The site on this phage-related bacterial protein posed a problem of mixed chemistry. A helix presented aromatic and aliphatic side chains among charged ones, and beside it lay a strand with backbone groups available for hydrogen bonding. A binder had to cover the nonpolar surface while accommodating the polar groups around it. Every structure and outcome described here came from computational prediction, and none was measured.

The target sequence was: MAGAPREVEIQIRLICALDAVYQAAHTKCDIIRAMNGEDKPLVWLHGEVKTPPFTPAARFETGLLLRQLQQGENLGMPHSRPMPSIGKRCHELRVRDENKNWRIMLRIDDDAIIIAEVFNKTTRETPQSVIDNCGRRLNKFDADSEEKTNESSQT

The starting design, a 69-residue minibinder, was: MEFDRDVFAFAPESLEELEAARPHVRRVLRSDDEGRRRTALEFLAEFGERQGPRAAGPLAEFIRDLRER

Backbone model:
């Protein structure tokens, strides 16, 4: 391809642009810290975030919100709403998509972000079945965790 | 159940995905929310690294649009 010098120039400009954007927005230390896993892990009890059916934009936004929670940031409306009907520390993340309104139902524990459900909300109110399923999944998770602690104690 | 610690699983995975997400990503990068801007930049950097040289043009034009502000 006769465009070899042009391709190299484009690559150099990309590297410079990314470096400049990184410097302008964040320190390199902050970026490295975010990538090094000092953050709360995601624990997926049910659901997934994939394209399809999420658009790439909605998947990207979901990633932003989950990343903020993993780093210990507090989220509020319009991105997150408390869900006491599910239980203590439970929230819904809210992601608008082209013709869908995604909800990610989760609990924020000290040591993890626990995803209990991912669904497209088509009604004004959260279906009772979703609330009940989330509660059941979280209760099972807690019971399993408690059982592991008891097993360790017995030996 | 597995723990997924790959924060970049949500980044665009192709040039087509980047273009589909462009209006939203631009809105995030122009917002007042520093945390959201930082994470969006991390996702774009990961995209560029994974896609390699063929992403250079599309990313450069994307970044240039942001700087004209």
């Amino acid at each position: 391809m006769a465009g070899a010098p042009r391709e190299v120039e484009i690559q150099i400009r990309l590297i410079c642009a990314l470096d400049a954007v990184y410097q302008a927005a964040h320190t390199k230390c902050d970026i490295i810290r975010a990538m090094n896993g000092e953050d709360k892990p995601l624990v997926w009890l049910h659901g997934e975030v994939k394209t399809p059916p999420f658009t790439p934009a909605a998947r990207f936004e979901t990633g932003l919100l989950l990343r903020q929670l993993q780093q210990g940031e507090n989220l509020g409306m319009p991105h997150s709403r408390p869900m006491p009907s599910i239980g203590k520390r439970c929230h819904e993340l809210r992601v608008r998509d082209e013709n869908k309104n995604w909800r990610i139902m989760l609990r924020i524990d000290d040591d993890a972000i626990i995803i209990a459900e991912v669904f497209n909300k088509t009604t004004r109110e959260t279906p009772q079945s979703v609330i009940d399923n989330c509660g059941r999944r979280l209760n099972k998770f807690d019971a399993d965790s408690e059982e592991k602690t008891n097993e360790s104690s017995q030996t | 159940m597995e723990f997924d610690r790959d924060v970049f699983a949500f980044a665009p995975e192709s040039l087509e995905e980047l273009e589909a997400a462009r209006p939203h990503v631009r809105r995030v990068l122009r917002s007042d929310d520093e945390g959201r801007r930082r994470t969006a930049l991390e996702f774009l950097a990961e995209f560029g690294e994974r896609q390699g040289p063929r992403a250079a043009g599309p990313l450069a034009e994307f970044i240039r649009d942001l700087r004209e502000r």

The binder's N-terminal loop ran along target L42 to W44 and set F10 among target W44, V49, R59, G63 and L66. Its first two helices covered target F60 and L64, while binder E17 and R36 formed salt bridges with target R59 and E61, respectively. Each mutant was built on, and compared with, the best design so far, termed the baseline. All mutated positions belong to the binder.

The first mutant, with R to Y at position 36, L to M at 41 and F to L at 43, ranked worse than the baseline. In the second helix, Y36 reduced the salt bridge with target E61 to a hydrogen bond, and L43 no longer reached target G63. M41 moved from target V21 to L18, D19 and Y22 as the binder shifted. Losing the charge pair plausibly contributed.

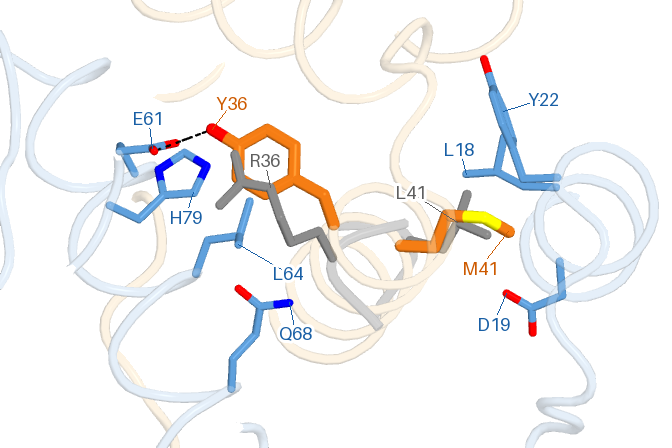
R to Y at 36 and L to M at 41 (old side chains gray, new orange), with target residues including Y22 and E61 (blue). Here and below, any dashes link polar atoms that lie close in one sampled model; the description keeps to bonds found in a majority of the models.

Combining H to N at position 24, R to L at 38 and A to G at 40 was predicted to weaken binding. N24 bonded to the backbone of target A57 but lost E61, and L38 gave up polar contacts with target Q71 and E73. G40 lacked the methyl group that had rested on target F60, and glycine also tends to destabilize helices.

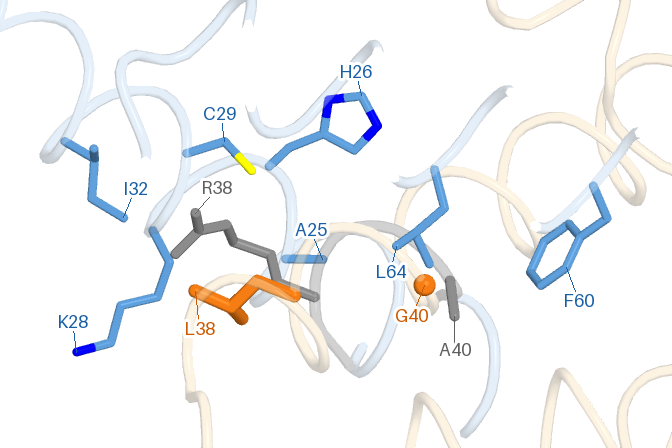
R to L at 38 and A to G at 40, with target K28, F60 and L64.

With M to D at position 1 and V to F at 25, the design scored below the baseline. D1 lost a faint contact with the target strand. F25 still met target F60, but the binder moved and its P12 left that ring, suggesting crowding.

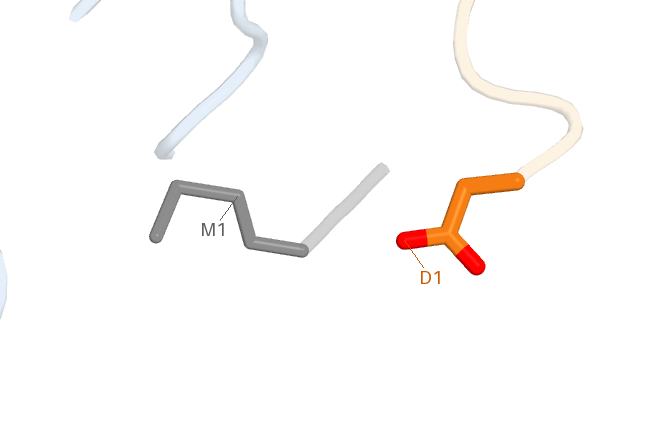
M to D at 1, with the old binder overlaid on the new pose.

P to Y at position 12 with T to H at 39 ranked far worse. Y12 kept target F60 and bonded to the P56 backbone, while H39 left target R67 for Q68, Q71 and E73. The new contacts may not have repaid the loss of a loop-stiffening proline or the extra bulk beside target L64.

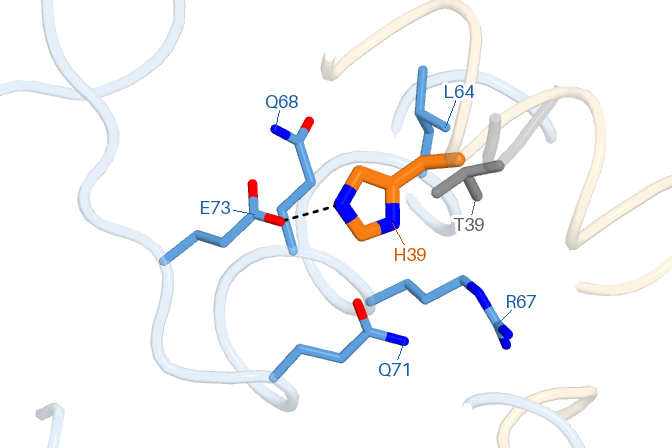
T to H at 39, with target L64, R67, Q68, Q71 and E73.

The mutant carrying E to R at position 13 and I to E at 63 was expected to be a stronger binder and became the baseline. R13 placed a positive charge near target R59, and E63, in the third helix, only grazed target L14. The binder repositioned, but these contacts did not explain the gain.

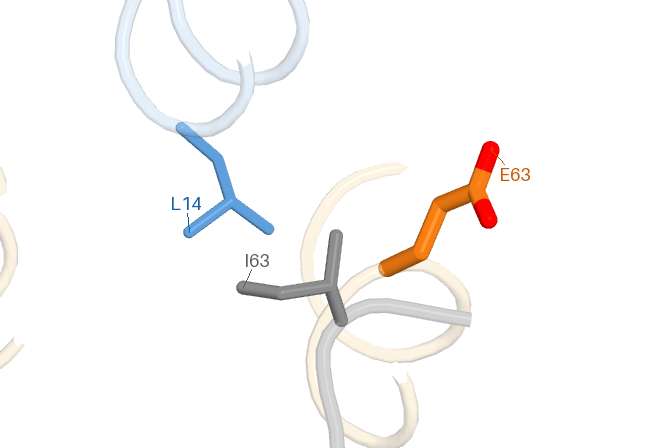
I to E at 63 near target L14, with the old binder overlaid on the new pose.

R to M at position 36, E to G at 49 and R to K at 69 together scored far below this baseline. M36 touched target L64 but could not pair with E61, whereas positions 49 and 69 had no stable contacts before or after. The lost salt bridge and a glycine in the second helix were both possible causes.

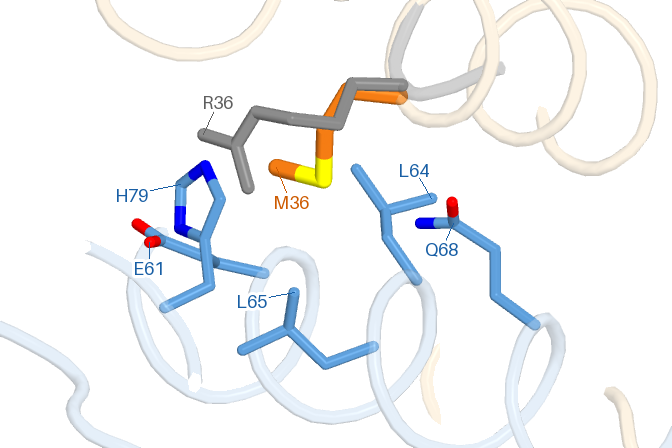
R to M at 36, with target E61, L64 and Q68.

A much weaker binder was expected from G to T at position 52 with R to G at 67. Neither position held the target in either form, so the cost may have lain in the fold: a loop lost its flexible glycine and the third helix acquired one.

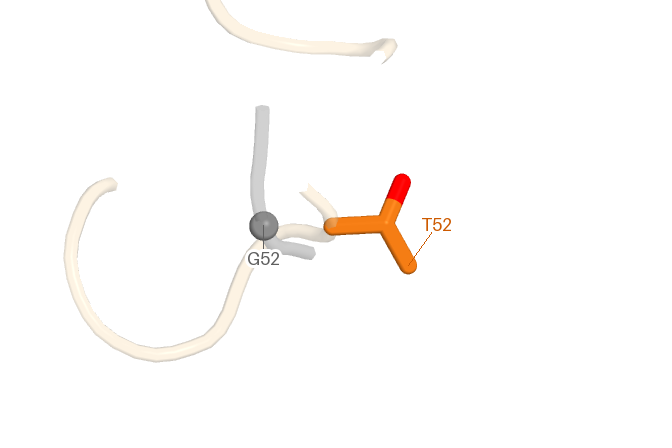
G to T at 52, with the old binder overlaid on the new pose.

F to L at position 3, R to D at 13 and V to A at 25 left the ranking about level. L3 skimmed the target strand much as F3 had, and A25 still reached target F60. D13 replaced a like-charge approach to target R59 with a salt bridge, without net benefit.

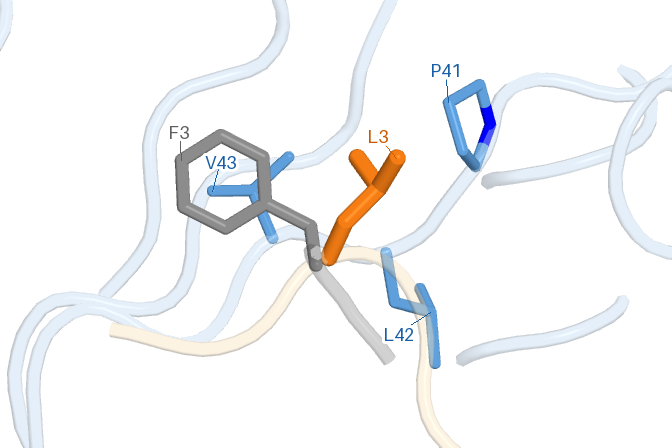
F to L at 3, with target P41, L42 and V43.

Introducing A to I at both positions 40 and 56 was predicted to weaken binding. I40 added target L64 to its contact with F60, and I56 reached target E7 and I10. However, binder V28 lost target L64 and binder A21 lost P56, as though the added bulk had displaced the first helix.

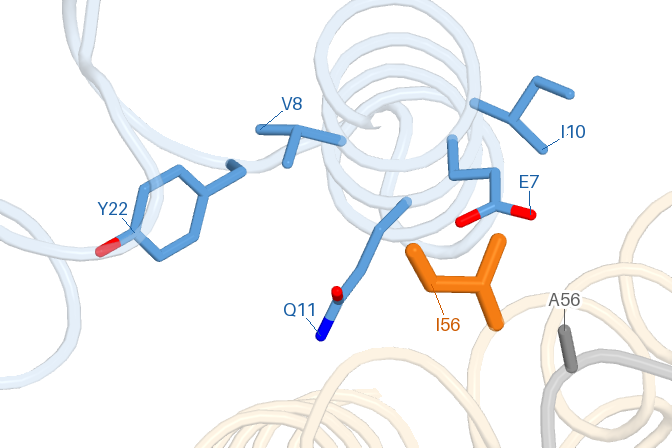
A to I at 56, with target E7, I10 and Q11.

The pairing of E to P at position 17 and D to I at 33 ranked far worse, and no reliable bound arrangement emerged. D33 had scarcely met target Q68, but E17 had lain against target P56 and paired with R59. Proline removed that charge and probably disturbed the first helix.

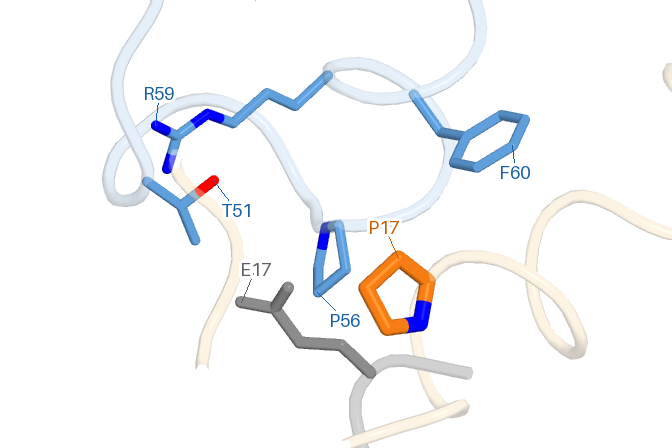
E to P at 17, with target P56, R59 and F60.

E to S at position 17, L to F at 59 and R to N at 67 scored below the baseline. Binder F59 made no lasting contact, and N67 reached target I15. The short, neutral S17 lost the salt bridge to target R59, which binder F10 and A11 also released, suggesting that the glutamate helped organize this region.

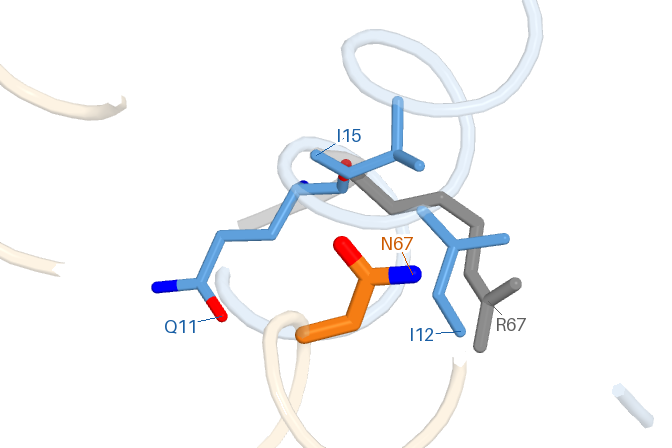
R to N at 67, with target Q11, I12 and I15 and the old binder overlaid on the new pose.

Substituting F to E at positions 3 and 8 left predicted binding essentially unchanged. E3 lost a marginal contact with target L42, and E8 only brushed target R67. Neither ring had been well engaged, which probably explained the tolerance.

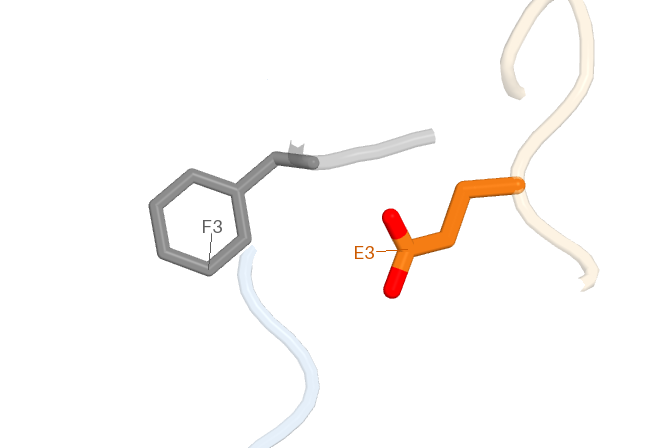
F to E at 3, with the old binder overlaid on the new pose.

The mutant with R to K at position 5, F to R at 10 and R to K at 69 ranked about the same. K5 grazed target P41 and K69 stayed clear, but R10 abandoned the largely nonpolar pocket around target W44, V49 and L66. Binder F8 moved onto target V49 and may have compensated.

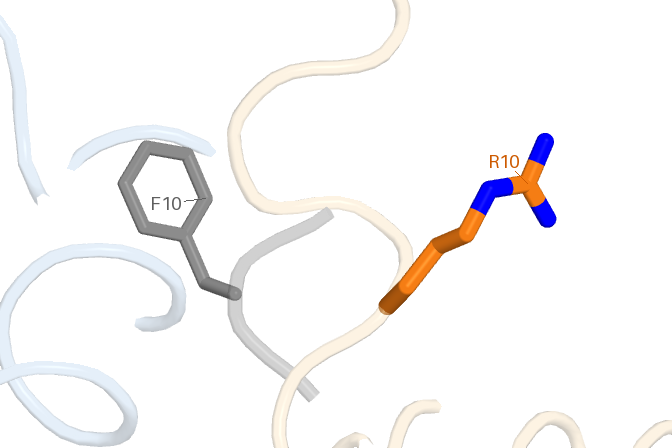
F to R at 10, with the old binder overlaid on the new pose.

V to I at position 7, T to A at 39 and R to W at 69 scored above the baseline and were carried forward. I7 retained target R67, A39 retained target L64 and R67, and W69 had no steady partner. As the binder shifted, its E2 formed a backbone hydrogen bond with target W44, M1 reached target F141 and D4 reached target P41. The small, helix-favoring alanine may have eased the fit, although its effect was not isolated.

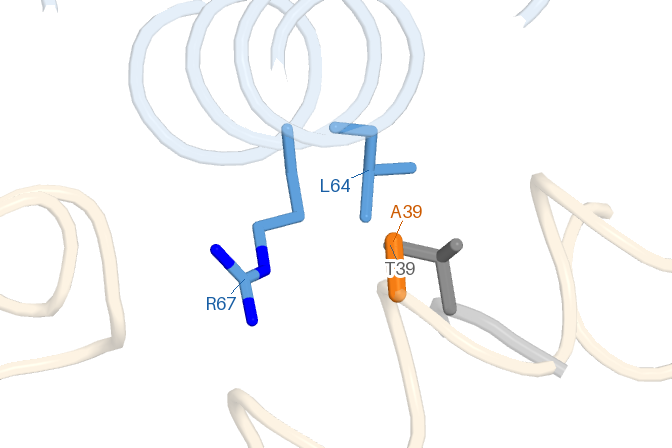
T to A at 39, with target L64 and R67.

Against this new baseline, D to I at position 4 with E to N at 49 scored about equally. I4 lost target P41 and the backbone bond to L42, and N49 lost hydrogen bonds to target Y22 and H26. These peripheral contacts appeared dispensable.

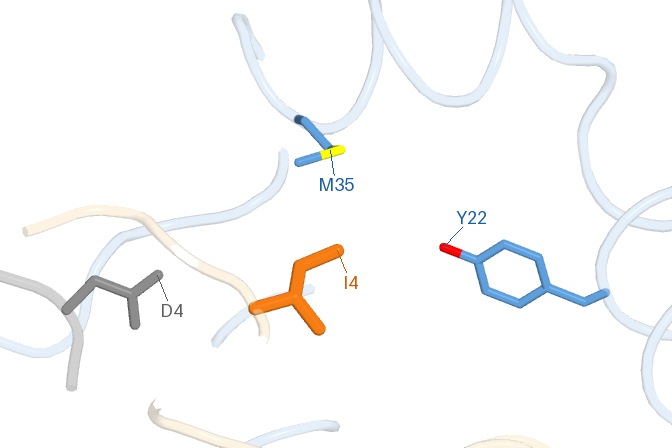
D to I at 4, with target Y22 and M35 and the old binder overlaid on the new pose.

Little change in binding was predicted for D to E at position 6 with H to F at 24. E6 came just within reach of target W44. F24 exchanged the hydrogen bond to target E61 for packing across F60, E61 and L64, apparently an even trade.

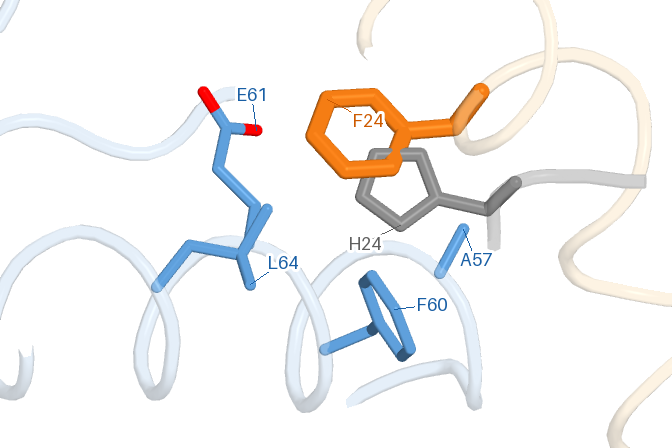
H to F at 24, with target A57, F60, E61 and L64.

D to E at position 6 and H to F at 24, joined by L to Y at 66, also ranked alongside the baseline. F24 packed as before, E6 now hydrogen-bonded to target W44, and Y66 extended from the third helix to graze target I12, with no evident benefit.

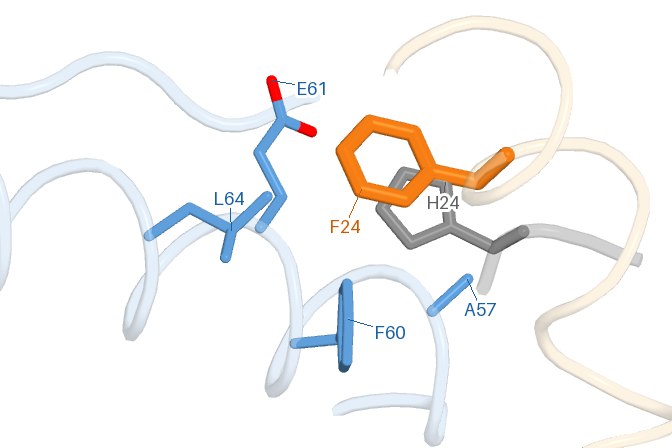
H to F at 24 in this mutant, with target F60, E61 and L64.

H to F at position 24, L to Y at 66 and R to E at 67 scored on a par with the baseline. F24 again covered target F60 and L64, Y66 met target L18, and E67 remained unengaged. Binder R36 lost its salt bridge but hydrogen-bonded to target Q68 and H79, suggesting that arginine could serve here through alternative partners.

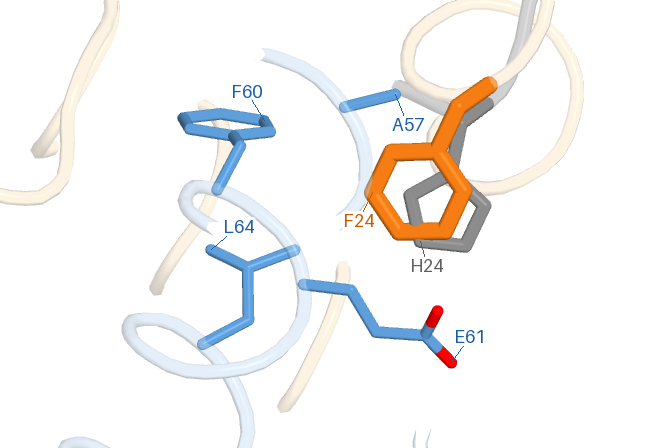
H to F at 24, shown with target A57, F60, E61 and L64.

R to Y at position 13, R to V at 37 and F to Y at 62 were predicted to weaken binding greatly. Y13 traded a backbone contact with target T51 for one with P56 and leaned on F60, while binder F10 lost target V49. V37 hardly met target I10, and Y62 had no stable contact. The ring at 13 may have distorted the loop, though changes within the binder's helices could equally have been responsible.

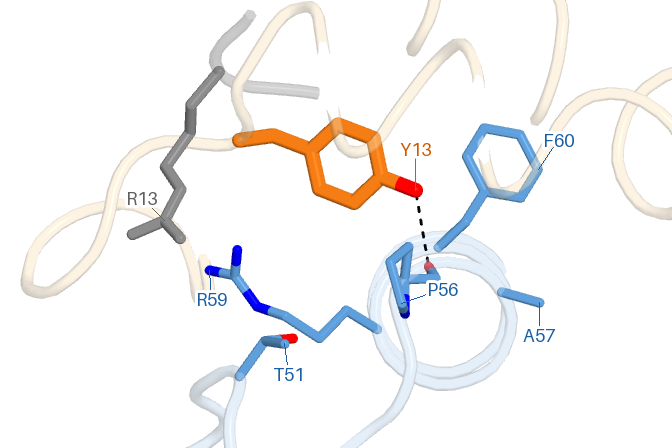
R to Y at 13, with target T51, P56, R59 and F60.

The best design overall therefore carried I7, R13, A39, E63 and W69. It ranked far better than the start, and its interface was predicted with confidence.

Its sequence was: MEFDRDIFAFAPRSLEELEAARPHVRRVLRSDDEGRRRAALEFLAEFGERQGPRAAGPLAEFERDLREW

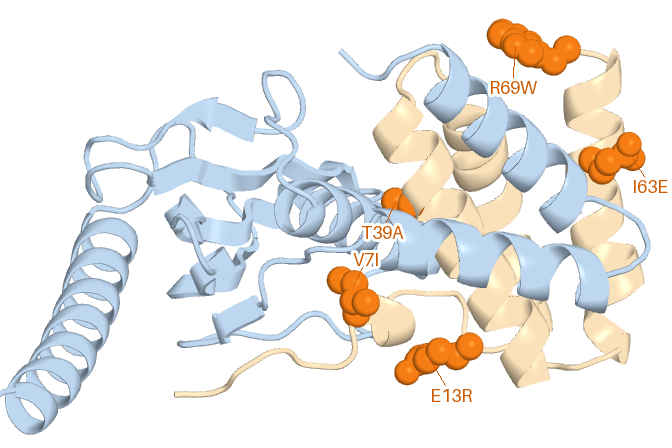
The final complex, with the target pale blue, the binder pale orange and side chains differing from the start as orange spheres.

Most mutations were tested in groups, so preferences at single positions remained inferences. The predictions favored nonpolar cover for target F60 and L64, supplied by binder P12, V25, V28, A39, A40 and F43, with alanine at 39 and 40 and a small residue at 25. They also favored glutamate at 17 opposite target R59 and arginine at 36 near target E61. Position 24 accepted histidine or phenylalanine, position 13 accepted either charge, and the N-terminal loop tolerated considerable change, even at F10. The features to avoid, according to the predictions, were added bulk at 12, 25, 39 or 40, tyrosine at 13, neutral replacements at 17 or 36, and new glycines or prolines in the helices.